Engineer: The target is Nucleolar essential protein 1 from Nosema: MTFLTVILKNSEILKKNDAFYKTHRSLKILLTSPLAKTSYLRVILHTSSNVMIELNSKLDIPSDIDEYSEMMEYLSKRMKLKTSDNKILAKVVKSKIEEHLDPNTYKIGLSPEGKQLTIDNSENVSYSVFINVDKEKEMNYEVEYNIRVSDYELGIDHSLFRLVNLFEKAYEIF

The starting design is a 70-residue minibinder: NEREKIDEKAFDLYIAIYKEYNKELPGKKKSEYRPSKKIKKLFEEFYKFIKKHKLKYLEEIYEDLKELIF

Predicted complex (target, then binder):
């Protein structure tokens, strides 16, 4: 059961520009987190070239940048990453984002002007958080509201860490 | 620049803590978990780093990690 979906908008997996490295660091935070080890978390990449990739929380993100790049090149060509026992760890999808979200999910963004979030940990409640990886590009998705994760102006890395910890506390995965 | 180097070091430290915690936790409930000396040393290093550079915005992250692990 997935309670939190993080959508990384304007991410980059092939061209080694600034967004590529920010995507890599974002995935390391998300998929190394205790939250990822529980199946409560799902990560979706929506690249600036309009490619969508669904990532299982069990996917191990290589820390070495060349290994990571090779993994993403393989994924882009083969459309899937699987374990040896055929469990899908990542797949490229061609449908609209809404087809992959719980119909009742709260669709939220991050903003310094956003409101403080109190997480409803009821079984029926899920959150979909849209994060813009490349500030030079428009996200082109209308969220329901924004939340604030810090009183300080943070970069994406620190903001994602704060987000994950907020949900780890709320879901009592400790 | 200097801020970017500080943020990269902070990232490395809290990712290292996450990785070590994930090695130590499997098969245990939080109530049964006692952080290792390795995690305690990483916390000490992170705390010293924050104080050396007077990084108030990182104190939130330190407290999040502390609450998570301890």
């Amino acid at each position: 059961m997935t309670f939190l979906t993080v959508i990384l908008k304007n991410s980059e997996i092939l061209k080694k520009n600034d967004a590529f490295y920010k995507t890599h660091r974002s995935l390391k935070i998300l998929l190394t987190s205790p939250l990822a080890k529980t199946s409560y978390l799902r990560v979706i990449l929506h690249t600036s070239s309009n490619v969508m990739i669904e990532l299982n929380s069990k996917l191990d993100i290589p820390s070495d940048i060349d290994e990571y790049s090779e993994m993403m090149e393989y994924l882009s060509k083969r459309m899937k990453l699987k374990t040896s026992d055929n469990k899908i760890l990542a797949k490229v999808v061609k449908s609209k984002i809404e087809e992959h979200l719980d119909p009742n999910t709260y669709k939220i963004g991050l903003s310094p002007e956003g409101k403080q979030l109190t997480i409803d940990n009821s079984e029926n409640v899920s959150y979909s958080v849209f994060i813009n990886v490349d500030k030079e590009k428009e996200m082109n998705y209308e969220v329901e509201y924004n939340i604030r994760v810090s009183d300080y102006e943070l970069g994406i890395d620190h903001s994602l860490f704060r987000l994950v910890n907020l949900f780890e506390k709320a879901y009592e995965i400790f | 620049n200097e801020r970017e180097k500080i943020d990269e070091k902070a990232f490395d430290l809290y990712i290292a803590i996450y990785k070590e915690y994930n090695k130590e936790l499997p098969g245990k409930k939080k109530s049964e978990y006692r952080p290792s000396k390795k995690i305690k040393k990483l916390f000490e290093e992170f705390y010293k780093f924050i104080k050396k550079h007077k990084l108030k915005y990182l104190e939130e992250i330190y407290e999040d990690l502390k609450e998570l692990i301890f």

Where does it sit?

Analyst: Binder helices 1 and 3 lie against a mostly helical site, where the target offers nonpolar I29, P34, F161 and F174 alongside polar R25, D157, H158, R162 and K169. All structures and binding effects here are computed, not measured.

Engineer: What does K40R do in the opening round?

Analyst: Binder K40, in helix 2, has no lasting contact with the target. Computed binding goes up sharply. Arginine makes none either, and although binder Y14 gains contact with target I29, the contacts do not explain so large a rise. This becomes the parent, the best design so far and the base for further substitutions.

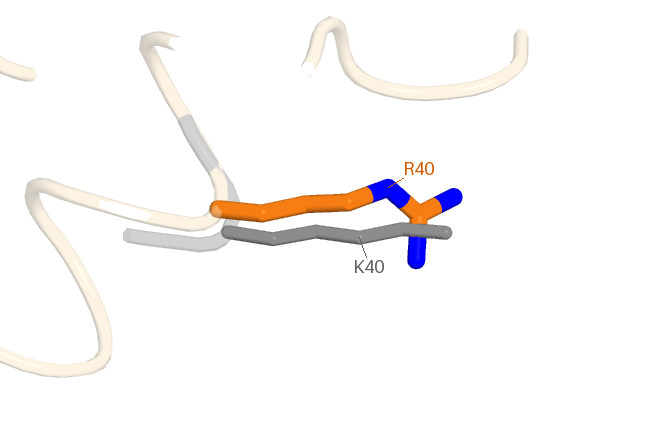
K40R, with the old side chain gray and the new one orange; target residues, otherwise blue, are too distant to appear. Here and below, any dashes link polar atoms that lie close in one sampled model; the discussion ignores those that don't recur across predictions.

Engineer: And L25S, in helix 1?

Analyst: The leucine rests against target F174. With serine, computed binding goes up, making this the parent. Serine has no stable target partner, and binder K19 leaves target T32, so the contacts leave the gain unexplained.

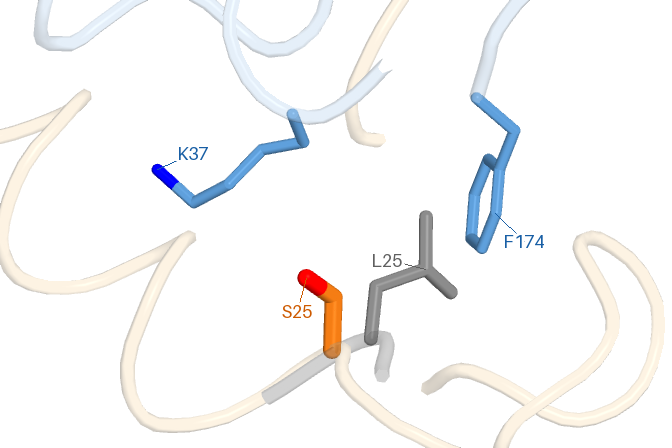
L25S beside target K37 and F174.

Engineer: What about Y57F/E67K/L68I, in helix 3?

Analyst: Binder Y57 lies against target Y152, L154 and H158, binder E67 forms a salt bridge with target K169, and binder L68 touches target P34 and F174. Computed binding goes down steeply, and no reliable pose emerges. The new lysine may repel target K169, but no substitution can be singled out.

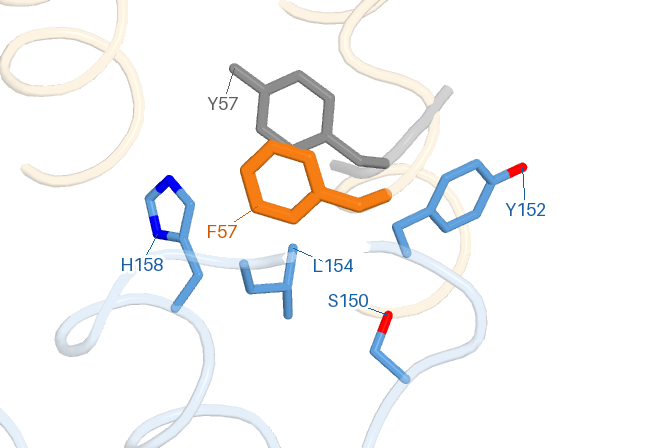
Y57F overlaid on the parent's pose, with target S150, Y152, L154 and H158.

Engineer: How does E59D fare?

Analyst: Binder E59, in helix 3, has no consistent target partner. Computed binding holds about level, and the parent stays. Aspartate is similarly unengaged, though binder E60 stops touching target Y152.

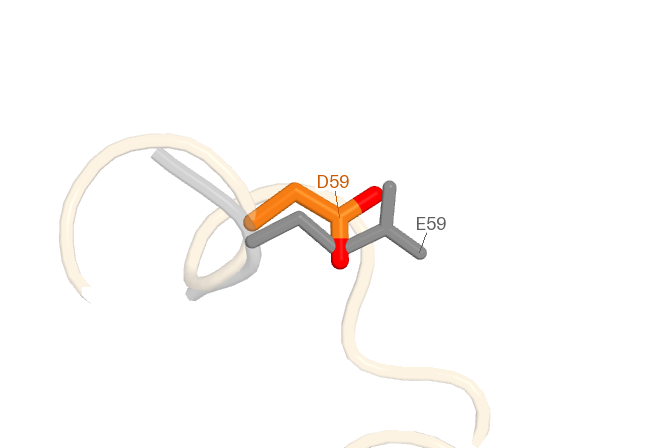
E59D, with no target residue near enough to show.

Engineer: What happens with F11K/Y14F/L68Y?

Analyst: In binder helix 1, F11 contacts target R25, K28, I29 and D157. Binder Y14 touches target I29, H158 and F161, hydrogen-bonding to the histidine, while binder L68 meets target P34 and F174. Computed binding ends far below the parent's. The lysine sits near positive target R25, the phenylalanine loses the hydrogen bond and I29, and the new tyrosine trades target F174 for F161. Any of these could contribute.

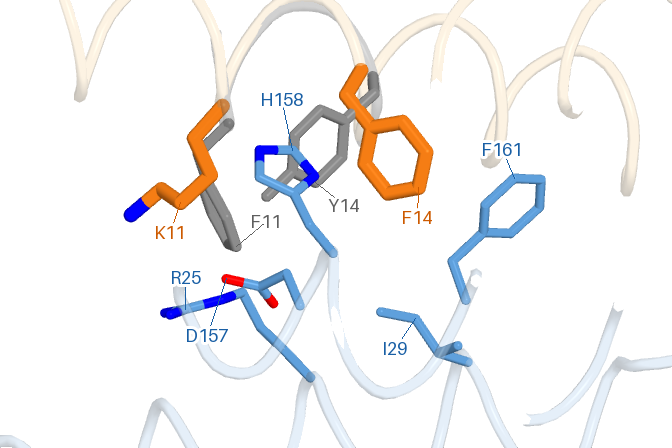
Y14F and F11K, with the parent overlaid on the new pose, near target R25, I29, D157, H158 and F161.

Engineer: And Y57S alone?

Analyst: This removes the ring lying against target Y152, L154 and H158. Computed binding drops heavily, and the binder cannot be placed with confidence. Serine is probably too small to cover that patch.

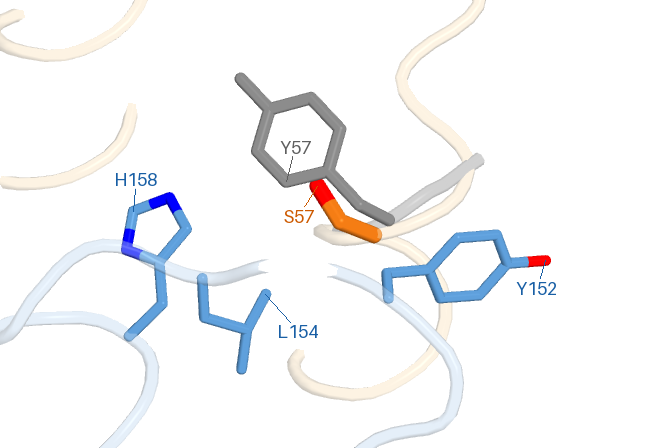
Y57S with target Y152, L154 and H158.

Engineer: What does Y14D do?

Analyst: It replaces the tyrosine spanning target I29, H158 and F161. Computed binding goes far down. There is no dependable pose to inspect, but a short acid plausibly sacrifices packing while bringing negative charge near target D157.

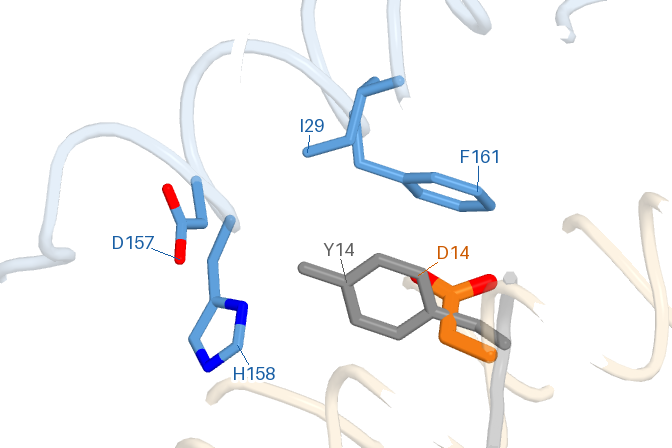
Y14D overlaid on the parent's pose, with target I29, D157, H158 and F161.

Engineer: And Y21E, further along helix 1?

Analyst: In the parent, this tyrosine leans on target P34 and F174. The round brings a large fall in computed binding. Glutamate keeps only F174, and binder Y14 loses target I29. A charged group likely suits this nonpolar patch less than a ring does.

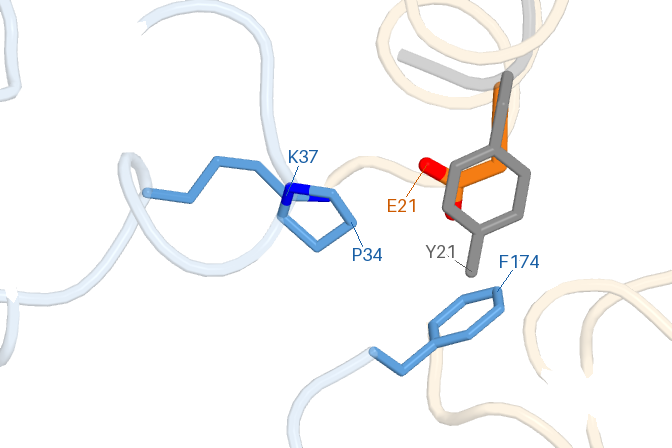
Y21E near target P34, K37 and F174.

Engineer: What about Y57I?

Analyst: Isoleucine replaces the tyrosine against target Y152, L154 and H158. Computed binding goes down sharply, leaving no trustworthy pose. Together with serine, this suggests that the patch needs tyrosine's reach or flat shape, beyond simple hydrophobicity.

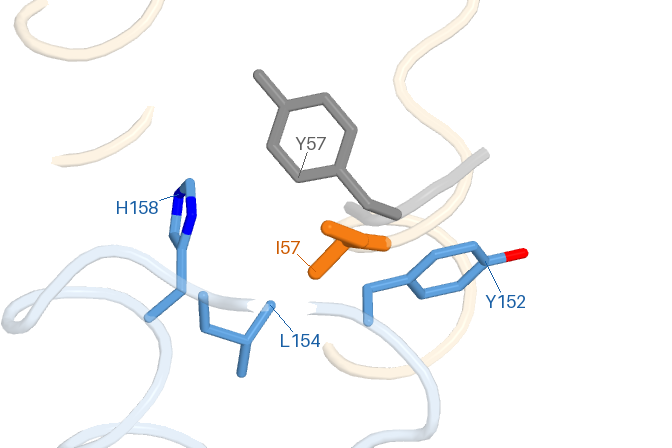
Y57I beside target Y152, L154 and H158.

Engineer: How does Y14A compare with the parent?

Analyst: It trims away the ring touching target I29, H158 and F161. Computed binding goes down. Alanine retains only F161, and binder D7 loses its hydrogen bond to target H158. The cost is smaller than with aspartate, perhaps because alanine adds no charge.

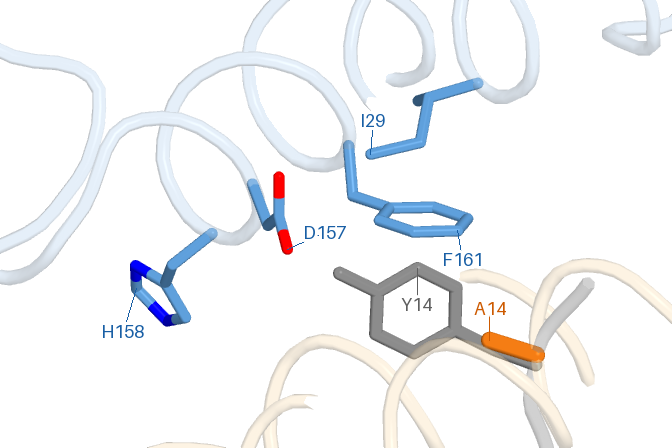
Y14A with target I29, D157, H158 and F161.

Engineer: And L68K?

Analyst: The leucine sits against target P34 and F174. With lysine, computed binding falls. It keeps P34, forms a salt bridge with target E168 and hydrogen-bonds to the backbone of target I173, but loses F174. The new polar contacts apparently do not repay the packing lost here and along helix 1.

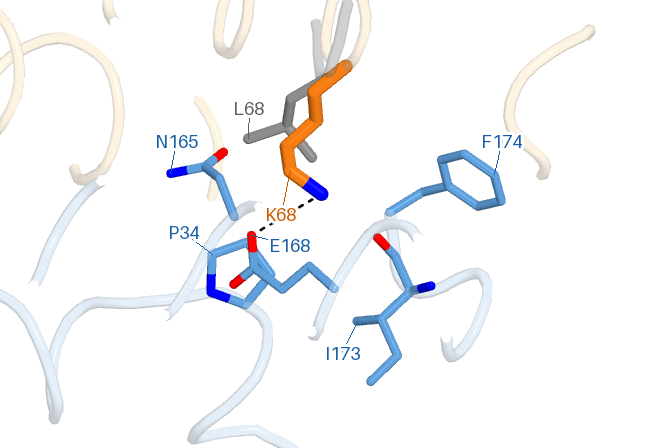
L68K among target P34, N165, E168, I173 and F174.

Engineer: What comes of F11S/I15V/Y18L, all in helix 1?

Analyst: Binder F11 touches target R25, K28, I29 and D157; binder I15 touches target K28 and I29; and binder Y18 covers target T32, S33, P34 and F161. Computed binding goes up, and all three substitutions enter the parent. Serine hydrogen-bonds to target R25 and D157, valine keeps I29, and leucine keeps P34 and F161. Binder E8 also gains contact with target R25. A small polar residue may suit that charged pair while the other two preserve nonpolar packing, but their shares cannot be separated.

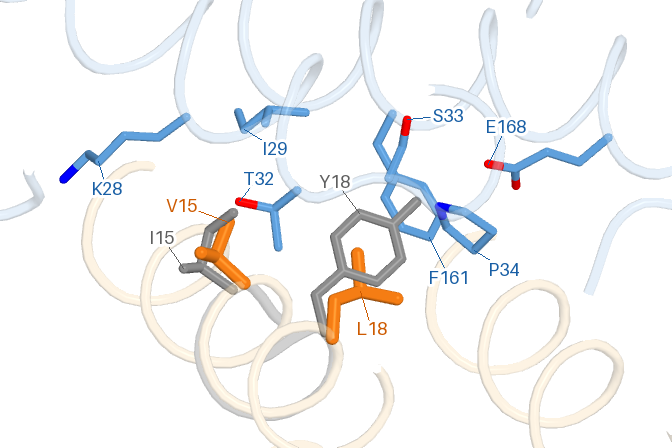
Y18L and I15V with target K28, I29, T32, S33, P34 and F161.

Engineer: What does Y14E do on this parent?

Analyst: The tyrosine now contacts target H158 and F161, hydrogen-bonding to the histidine and the backbone of target D157. Computed binding plunges, with no reliable placement. As with aspartate, losing the ring and adding an acid is the likely cause.

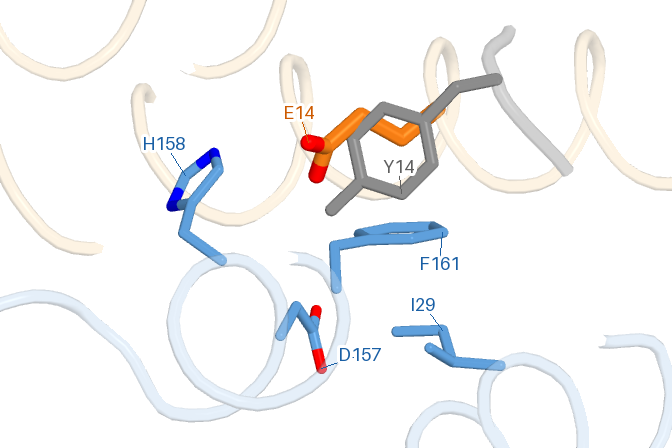
Y14E near target I29, D157, H158 and F161.

Engineer: And S11D?

Analyst: The serine links target R25 and D157 through hydrogen bonds. Computed binding goes down by a wide margin. The pose shifts, aspartate finds no lasting partner, and binder D12 loses its salt bridge to target R25. Repulsion from target D157 is a plausible reason.

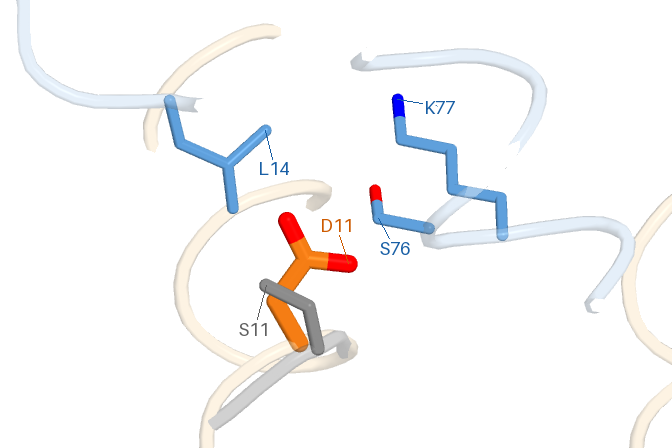
S11D, with the parent overlaid on the new pose, near target L14, S76 and K77.

Engineer: What about K56D, in helix 3?

Analyst: The lysine only grazes target Y152. Computed binding is essentially unchanged, so the parent stays. Aspartate brushes the same residue, probably too lightly for the charge reversal to matter.

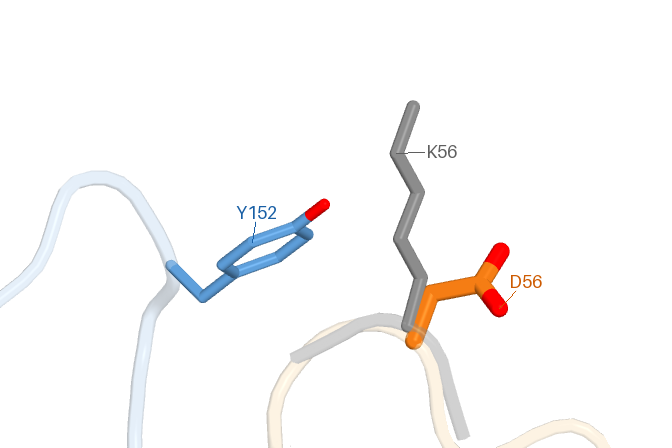
K56D beside target Y152.

Engineer: Which design comes out best overall?

Analyst: The one carrying F11S/I15V/Y18L/L25S/K40R, with a confidently predicted interface and computed binding far above the start: NEREKIDEKASDLYVAILKEYNKESPGKKKSEYRPSKKIRKLFEEFYKFIKKHKLKYLEEIYEDLKELIF

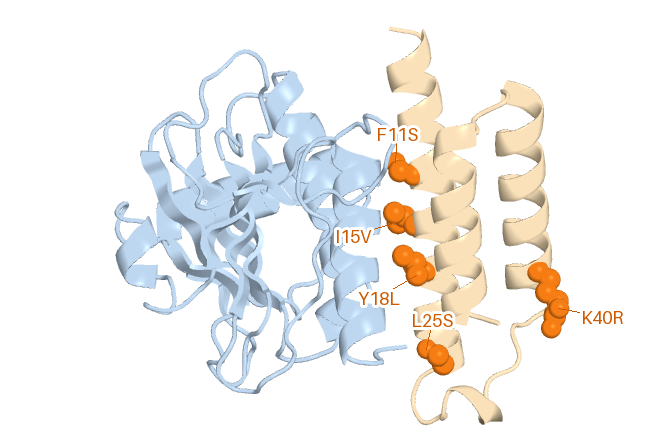
The final complex, with the target pale blue, the binder pale orange and side chains differing from the start as orange spheres.

Engineer: So what does this target want from a binder?

Analyst: The predictions favor tyrosines at binder positions 14 and 57, both against target H158, with the first reaching target F161 and the second target Y152 and L154. They also favor binder Y21 and L68 on the nonpolar patch around target F174. As a set, small polar S11 and compact nonpolar V15 and L18 suit binder helix 1. Binder acids D12, E60, D64 and E67 pair with target R25, R162 and K169, though no round isolates their value.

Predicted binding suffers from acids at binder positions 11, 14 and 21, alanine at 14, serine or isoleucine at 57, and lysine at 68, even when that lysine gains a salt bridge.